# Shaping a nanobody against a DUF192 protein

A tyrosine lies in a loop of the DUF192 domain-containing protein from *Alloalcanivorax marinus*, our target. The starting nanobody reaches it with its CDR3 loop, pressing against the residue and hydrogen-bonding to its backbone. All structures and binding outcomes here come from computation rather than measurement.

Target: MGDPQRPVRVEVASTPEQRARGLMERDRLAADAGMLFRFDPPAPAEQGFYMYRTRIPLDIAFLDADGRILDIQTMTPCDSRVAVLCRVYRPGQGYHQALEVNAGYFQRHGIRPGDRVHPARGDTCR

Starting binder: EVQLVESGGGLVQPGGSLRLSCAASGRTFSFNVMGWYRQAPGKGRELVAGIDVRDGGTGYADSVKGRFTISRDNAKNTLYLQMNSLRPEDTAVYYCAFLNVSPHIYSPNRLRYWGQGTLVTVSS

Folding the sequences together gives this model.
């Protein structure tokens, strides 16, 4: 196991509007906080994330239906005023969920692709 | 239903300028970005400039920054691309597009409308 279990308090983005907002325009995210994106139907491989109007750097873990990490990327804020000109971060395969946390979180805690993110209680993941 | 018609393409010498126009007609609908794409021979279609219709913010691909300017005339429903300091690598078919874009989620199957394109050739 590359990570001891650590709870992450998440906001859940399940609707198109919640996912479209994401963590935009926030100046900070608490060290153990994140956002869990849920896709139903699953996101196709070509679907990804912009950092448009996102003020803080983030890590993202792309997850399968069981919470297994498919890929981890570090995302930097995009300075474009037009979202489609921002870099798209995507894992190159389909996914069911994505977890955004502060940049460096996964590396600091030894979390790697193949590890699993489990729902704990309520809005907590580890 | 939206119809987009590009015009203003042609043959120009390196260092020259062209101004492309995109006239839009048809039903009003929700879109939040207007943009110019180009497709060079043997390459995929790439976005070169966009404008957010809500706040007027503009953005440019690195390959054209400082040389191209996107603008619009809402009264005439027309999008423009001023292309200066043209280079042979700018040779392409240029398409305007109207897009409905999520600000955080890229989805390739979001609603997009394209014109038929206008050819720009930059050659000495």
């Amino acid at each position: 196991m590359g990570d001891p279990q650590r709870p992450v308090r998440v906001e859940v983005a399940s609707t198109p509007e919640q996912r479209a907002r994401g963590l935009m325009e926030r100046d900070r995210l608490a060290a153990d906080a994140g956002m869990l994106f849920r896709f139903d139907p699953p996101a196709p491989a070509e679907q990804g994330f912009y950092m448009y109007r996102t003020r803080i750097p983030l890590d993202i873990a792309f997850l399968d239906a069981d919470g297994r990490i498919l890929d981890i990327q570090t995302m930097t804020p995009c300075d474009s005023r037009v979202a489609v000109l921002c870099r798209v971060y995507r894992p190159g395969q389909g996914y069911h969920q994505a977890l955004e946390v502060n940049a460096g979180y996964f590396q600091r805690h030894g979390i790697r692709p193949g590890d699993r993110v489990h729902p704990a209680r309520g809005d907590t993941c580890r | 239903e939206v119809q987009l018609v590009e015009s203003g393409g042609g043959l120009v010498q390196p260092g020259g300028s062209l101004r492309l126009s995109c006239a839009a007609s048809g039903r009003t609908f929700s879109f939040n970005v207007m943009g110019w794409y180009r497709q060079a021979p043997g390459k995929g279609r790439e976005l070169v400039a966009g404008i957010d219709v809500r706040d007027g913010g503009t953005g440019y691909a690195d390959s054209v920054k400082g040389r191209f300017t996107i603008s619009r005339d809402n009264a005439k429903n027309t999008l423009y691309l001023q292309m200066n300091s043209l280079r042979p690598e700018d040779t392409a078919v240029y398409y305007c597009a109207f897009l409905n874009v999520s600000p955080h989620i890229y989805s390739p199957n979001r609603l997009r409308y394209w014109g038929q394109g206008t050819l720009v050739t930059v050659s000495s």

Numbering runs sequentially along each chain, not by an antibody scheme. Each step changes the incumbent, the best binder so far.

## Asp52Asn + Thr58Ile

Q: Does Asp52Asn + Thr58Ile bind more tightly than the starting design?

A: Yes, it is predicted to, and it becomes the incumbent. These CDR2 changes remove a negative charge and replace a hydroxyl with hydrocarbon. Before and after, both positions only graze target Arg81 and Val82, with binder residue 52 also near target Tyr52. The contacts neither explain the gain nor show which change matters.

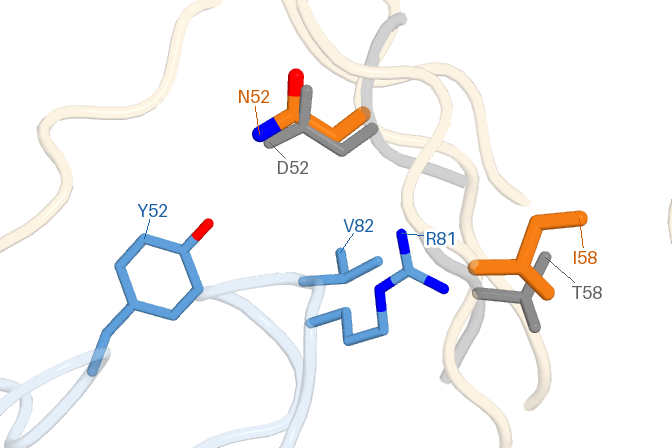
Asp52Asn + Thr58Ile beside target Tyr52, Arg81 and Val82, with old side chains gray, new ones orange and target residues blue. Only one of the repeated predictions is pictured each time, with dashes for its possible hydrogen bonds; the text follows the consensus of the predictions, so the two can differ.

## Pro103Met + Ser107Pro

Q: Is binding enhanced by Pro103Met + Ser107Pro?

A: No, predicted binding is greatly diminished. In CDR3, Pro103 rests on target Ala20, Met24 and Tyr52; methionine loses Ala20. Pro107 gives up serine's contact with target Gln47. Moving a rigid proline may reshape the loop, but either change could be responsible.

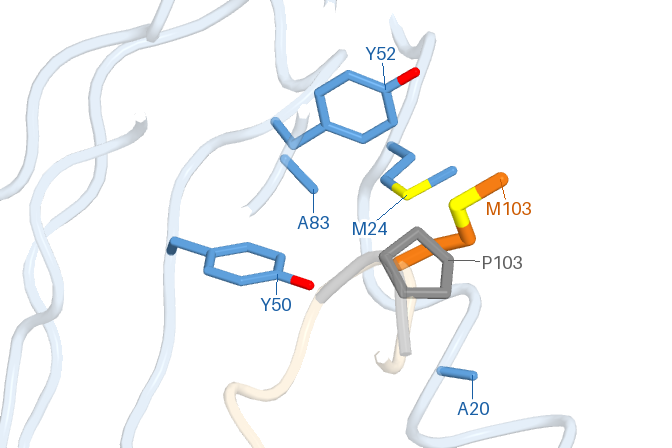
Pro103Met near target Ala20, Met24 and Tyr52.

## Tyr106Gln

Q: Where does Tyr106Gln land relative to the incumbent?

A: Far below it in predicted binding. Glutamine keeps this CDR3 position's backbone hydrogen bond to target Gly48 and still touches Tyr50 and Val88, but loses Glu46. The broad aromatic ring probably covers this surface better than a slim, polar side chain.

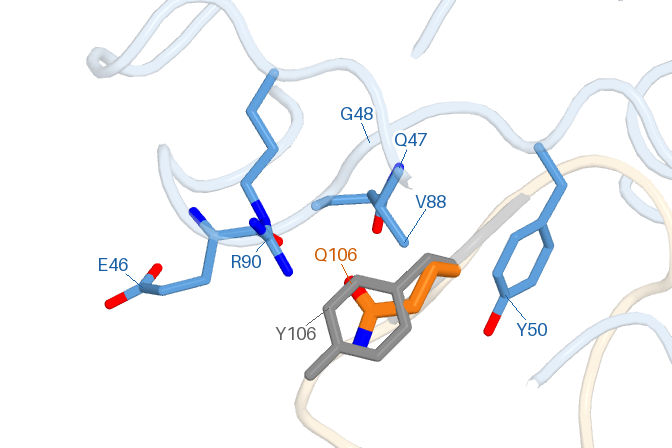
Tyr106Gln among target Glu46, Gly48, Tyr50 and Val88.

## Pro103Lys

Q: Would Pro103Lys make the binder lose grip?

A: Yes, its modelled grip loosens sharply. Like methionine, lysine reaches target Met24 and Tyr52 but not Ala20. This change comes alone, suggesting that proline's compact shape or backbone restraint matters.

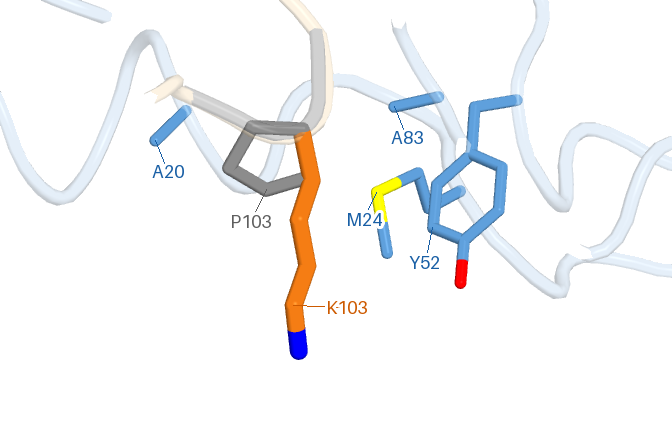
Pro103Lys beside target Ala20, Met24 and Tyr52.

## Gly50Arg

Q: Does binding rise after Gly50Arg?

A: No, it falls steeply in the prediction, and no reliable bound arrangement emerges. This CDR2 glycine lies just within reach of target Val82 and Leu85. A long, charged arginine plausibly crowds that hydrophobic patch.

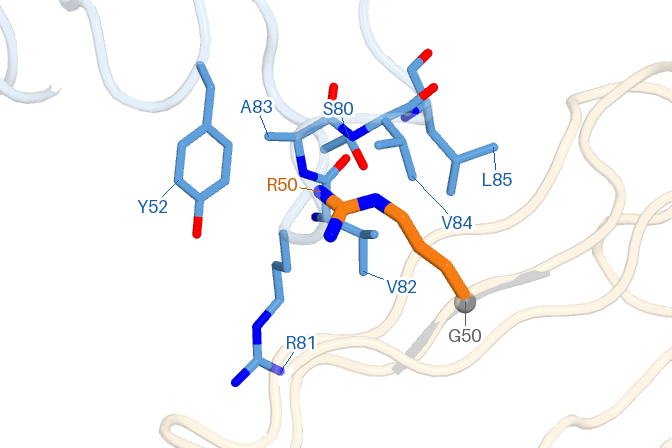
Gly50Arg laid onto the earlier design's pose, near target Val82 and Leu85.

## Ile58Gln + Ile105Phe

Q: Does Ile58Gln + Ile105Phe bind more tightly than the incumbent?

A: No; computed binding is much weaker, with no dependable placement on the target. Ile58 is peripheral, whereas CDR3's Ile105 nestles against target Arg19, Phe39, Gln47 and Phe49. A ring might fit poorly there, though the two changes cannot be separated.

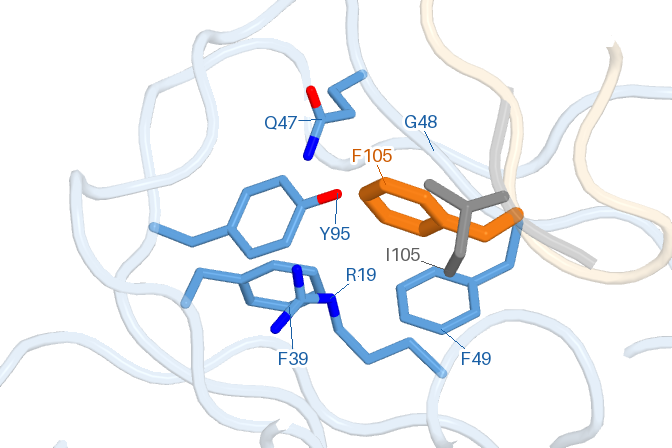
Ile105Phe with target Arg19, Phe39, Gln47 and Phe49.

## Ile58Tyr + Pro103Val

Q: Does Ile58Tyr + Pro103Val enhance binding?

A: No, it is expected to diminish binding greatly. Tyr58, like isoleucine, only skims target Arg81 and Val82. Val103 retains target Met24 and Tyr52 but trades Ala20 for Ala83. That echoes the other proline replacements, although Tyr58 may contribute.

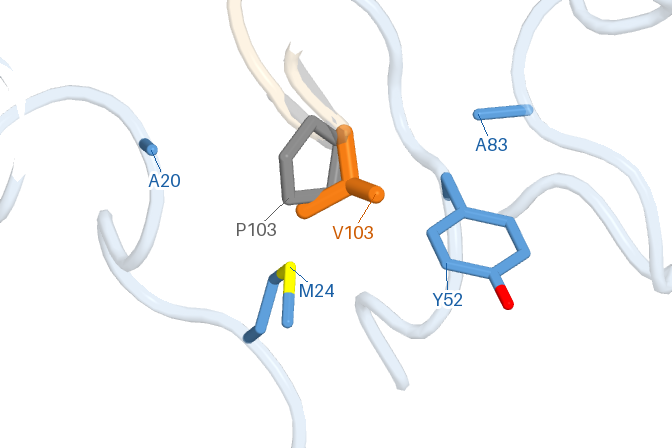
Pro103Val near target Ala20, Met24, Tyr52 and Ala83.

## Asn52Asp + Gly59Ser

Q: Where does Asn52Asp + Gly59Ser land against the incumbent?

A: Far below it, by prediction. The restored aspartate still makes only glancing contact. In CDR2, Ser59 goes beyond glycine's light touch, hydrogen-bonding to target Ser80 and the Arg81 backbone and leaning on Val82. Binder Ser107 meanwhile loses target Gln47. The contacts give no clear cause, but added hydrogen bonds evidently guarantee nothing.

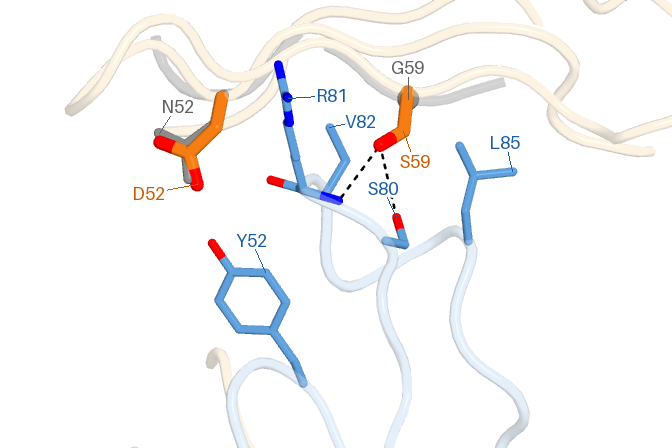
Asn52Asp + Gly59Ser beside target Tyr52, Ser80, Arg81 and Val82.

## His104Phe

Q: Would His104Phe cost the binder its grip?

A: Yes, its predicted grip loosens drastically, leaving no trustworthy pose. CDR3's His104 sits against target Ala20, Gly22, Phe37 and Phe49, hydrogen-bonding to Glu100 and the backbones of Ala20 and Tyr50. Phenylalanine's side chain cannot form hydrogen bonds, which probably leaves polar partners unsatisfied.

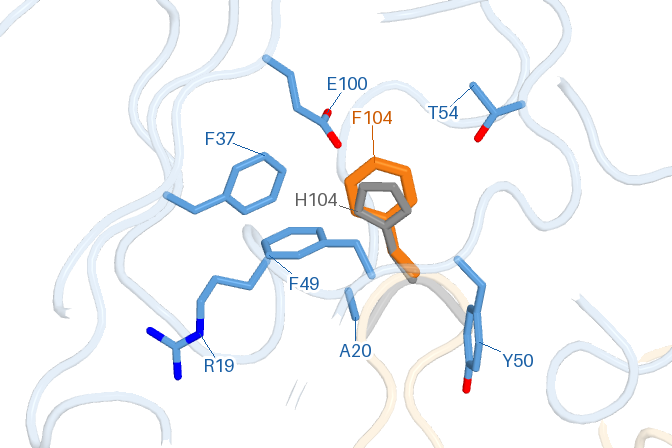
His104Phe among target Phe37, Phe49, Tyr50 and Glu100.

## Asn52Tyr + His104Phe

Q: Does binding rise after Asn52Tyr + His104Phe?

A: No, computed binding falls a long way, again without a credible pose. Enlarging the binder's lightly engaged Asn52 does not rescue Phe104. Since His104Phe is so damaging alone, we learn little about the tyrosine.

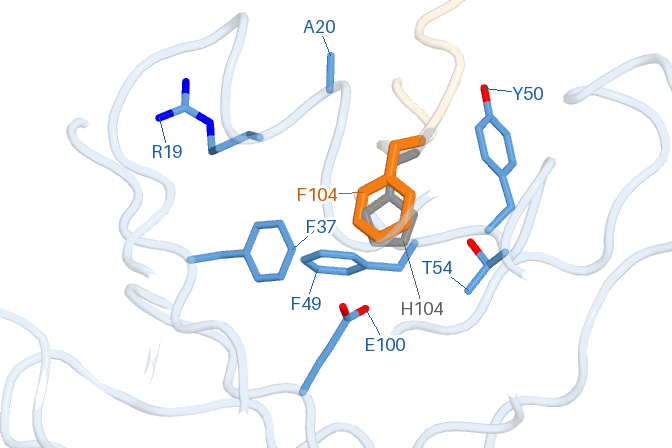
His104Phe in the double variant, near target Phe49, Tyr50 and Glu100.

## Ile105Tyr

Q: Does Ile105Tyr bind more tightly than the incumbent?

A: No; modelled binding is far weaker. Tyrosine keeps target Arg19, Gln47 and Phe49 but loses Phe39, and a new hydrogen bond from binder Ser107 to target Gln47 does not compensate. Branched isoleucine seems to fit this recess better than a flat ring.

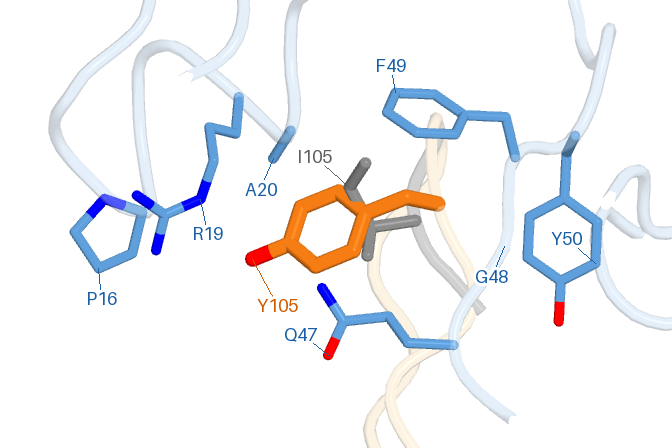
Ile105Tyr beside target Arg19, Gln47 and Phe49.

## His104Tyr

Q: Is binding enhanced by His104Tyr?

A: No, predicted binding is essentially unaltered, so the incumbent stays. Tyrosine keeps a hydrogen bond to target Glu100 and the backbone pairing with Tyr50. It loses histidine's other backbone bonds but gains one to the target's Leu23 backbone. As it differs from phenylalanine only by a hydroxyl, that polar group appears decisive.

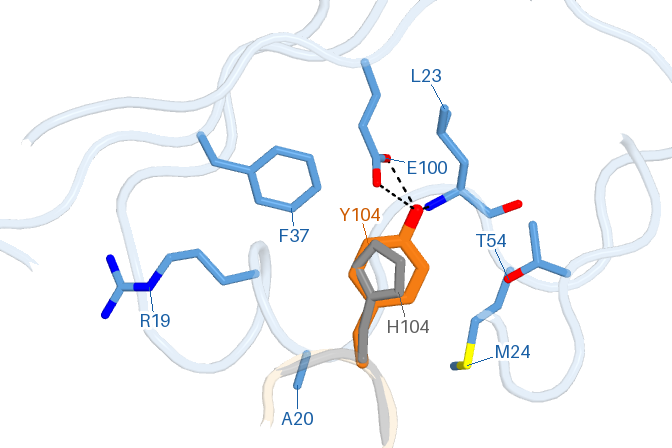
His104Tyr among target Ala20, Leu23, Met24 and Glu100.

## His104Arg

Q: Where does His104Arg land relative to the incumbent?

A: Above it in predicted binding, making it the new incumbent. Arginine preserves the hydrogen bonds to the target's Tyr50 backbone and lies against Ala20 and Met24. The hydrogen bond to target Glu100 becomes a salt bridge. That charge pairing likely outweighs the lost contacts with target Phe37 and Phe49.

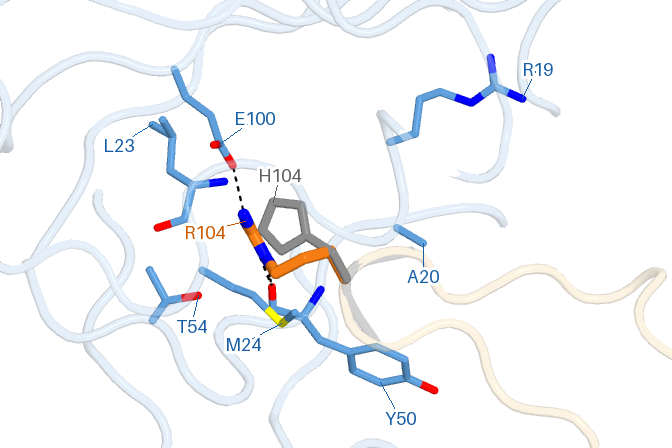
His104Arg with target Ala20, Met24, Tyr50 and Glu100.

## Pro103Gly

Q: Would Pro103Gly loosen the binder's grip?

A: Yes, its grip is expected to loosen. Proline's packing against target Ala20, Met24 and Tyr52 gives way to faint contacts, although binder Arg104 gains a hydrogen bond to target Thr54. Glycine presumably leaves a gap and a floppier loop.

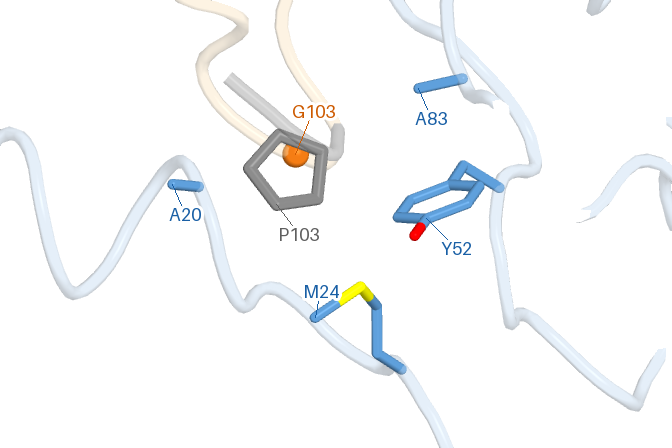
Pro103Gly near target Ala20, Met24 and Tyr52.

## Arg104Leu

Q: Does binding rise after Arg104Leu?

A: No, modelled binding drops sharply, and the complex has no convincing pose. Leucine offers neither the salt bridge to target Glu100 nor a side-chain hydrogen bond to Tyr50's backbone. As with phenylalanine, hydrocarbon alone seems insufficient here.

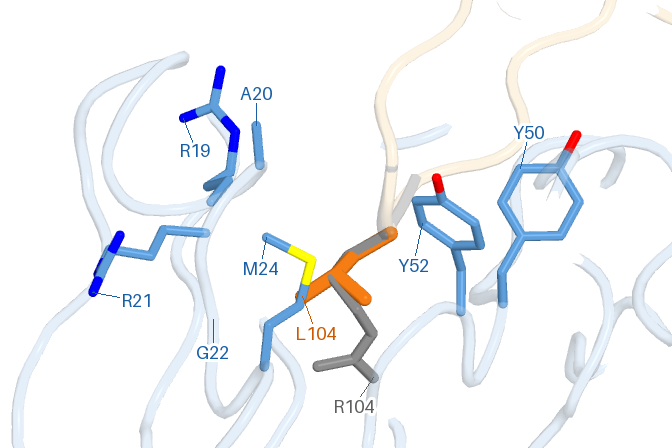
Arg104Leu beside target Ala20, Met24 and Tyr50.

## Gly57Leu

Q: Does Gly57Leu bind more tightly than the incumbent?

A: No; predicted binding is weaker. This CDR2 glycine only brushes target Arg81 and Val82, while leucine packs against Arg81. The added contact does not explain the decline; perhaps the loop needs glycine's backbone freedom.

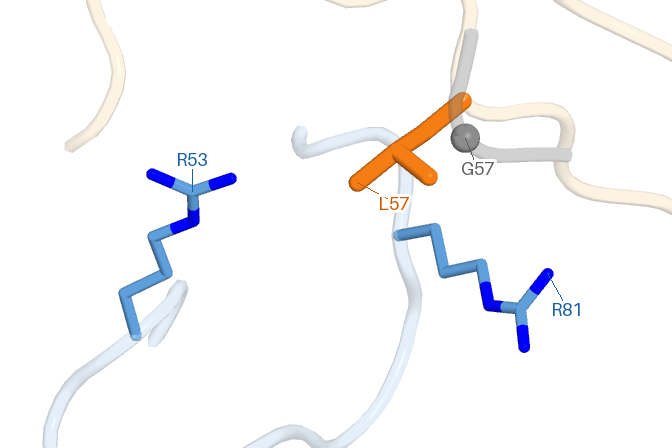
Gly57Leu near target Arg53 and Arg81.

## What this target wants

The best design carries Asp52Asn + Thr58Ile + His104Arg. It is predicted to bind far better than the start, with moderate confidence in its interface.

Its sequence: EVQLVESGGGLVQPGGSLRLSCAASGRTFSFNVMGWYRQAPGKGRELVAGINVRDGGIGYADSVKGRFTISRDNAKNTLYLQMNSLRPEDTAVYYCAFLNVSPRIYSPNRLRYWGQGTLVTVSS

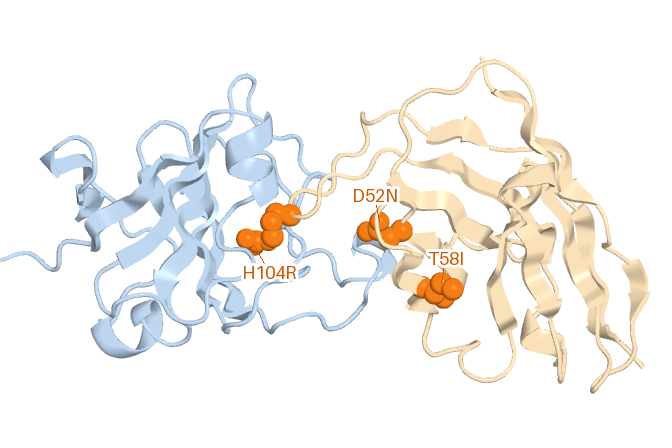
The whole final complex, with the target pale blue, the binder pale orange and side chains that differ from the start as orange spheres.

The predictions favor an interface carried by CDR3. Binder position 104 wants a polar group that reaches target Glu100: arginine does best, with histidine and tyrosine behind it. Around it, they favor rigid Pro103 against target Ala20, branched Ile105 against Phe39 and Phe49, and aromatic Tyr106 across Glu46, Tyr50 and Val88.

In support, binder Val33, Leu47, Leu99 and Val101 cover the target's Val82, Val84 and Leu85 patch, and binder Asp55 pairs with target Arg53, though none of these is varied. Binder Asn52 and Ile58 are favored as a pair, and in the final model Asn52 hydrogen-bonds to target Tyr52.

The predictions argue against purely hydrophobic side chains at binder position 104, replacing Pro103, putting a ring at 105, removing the ring at 106, and adding bulk at Gly50 or Gly57.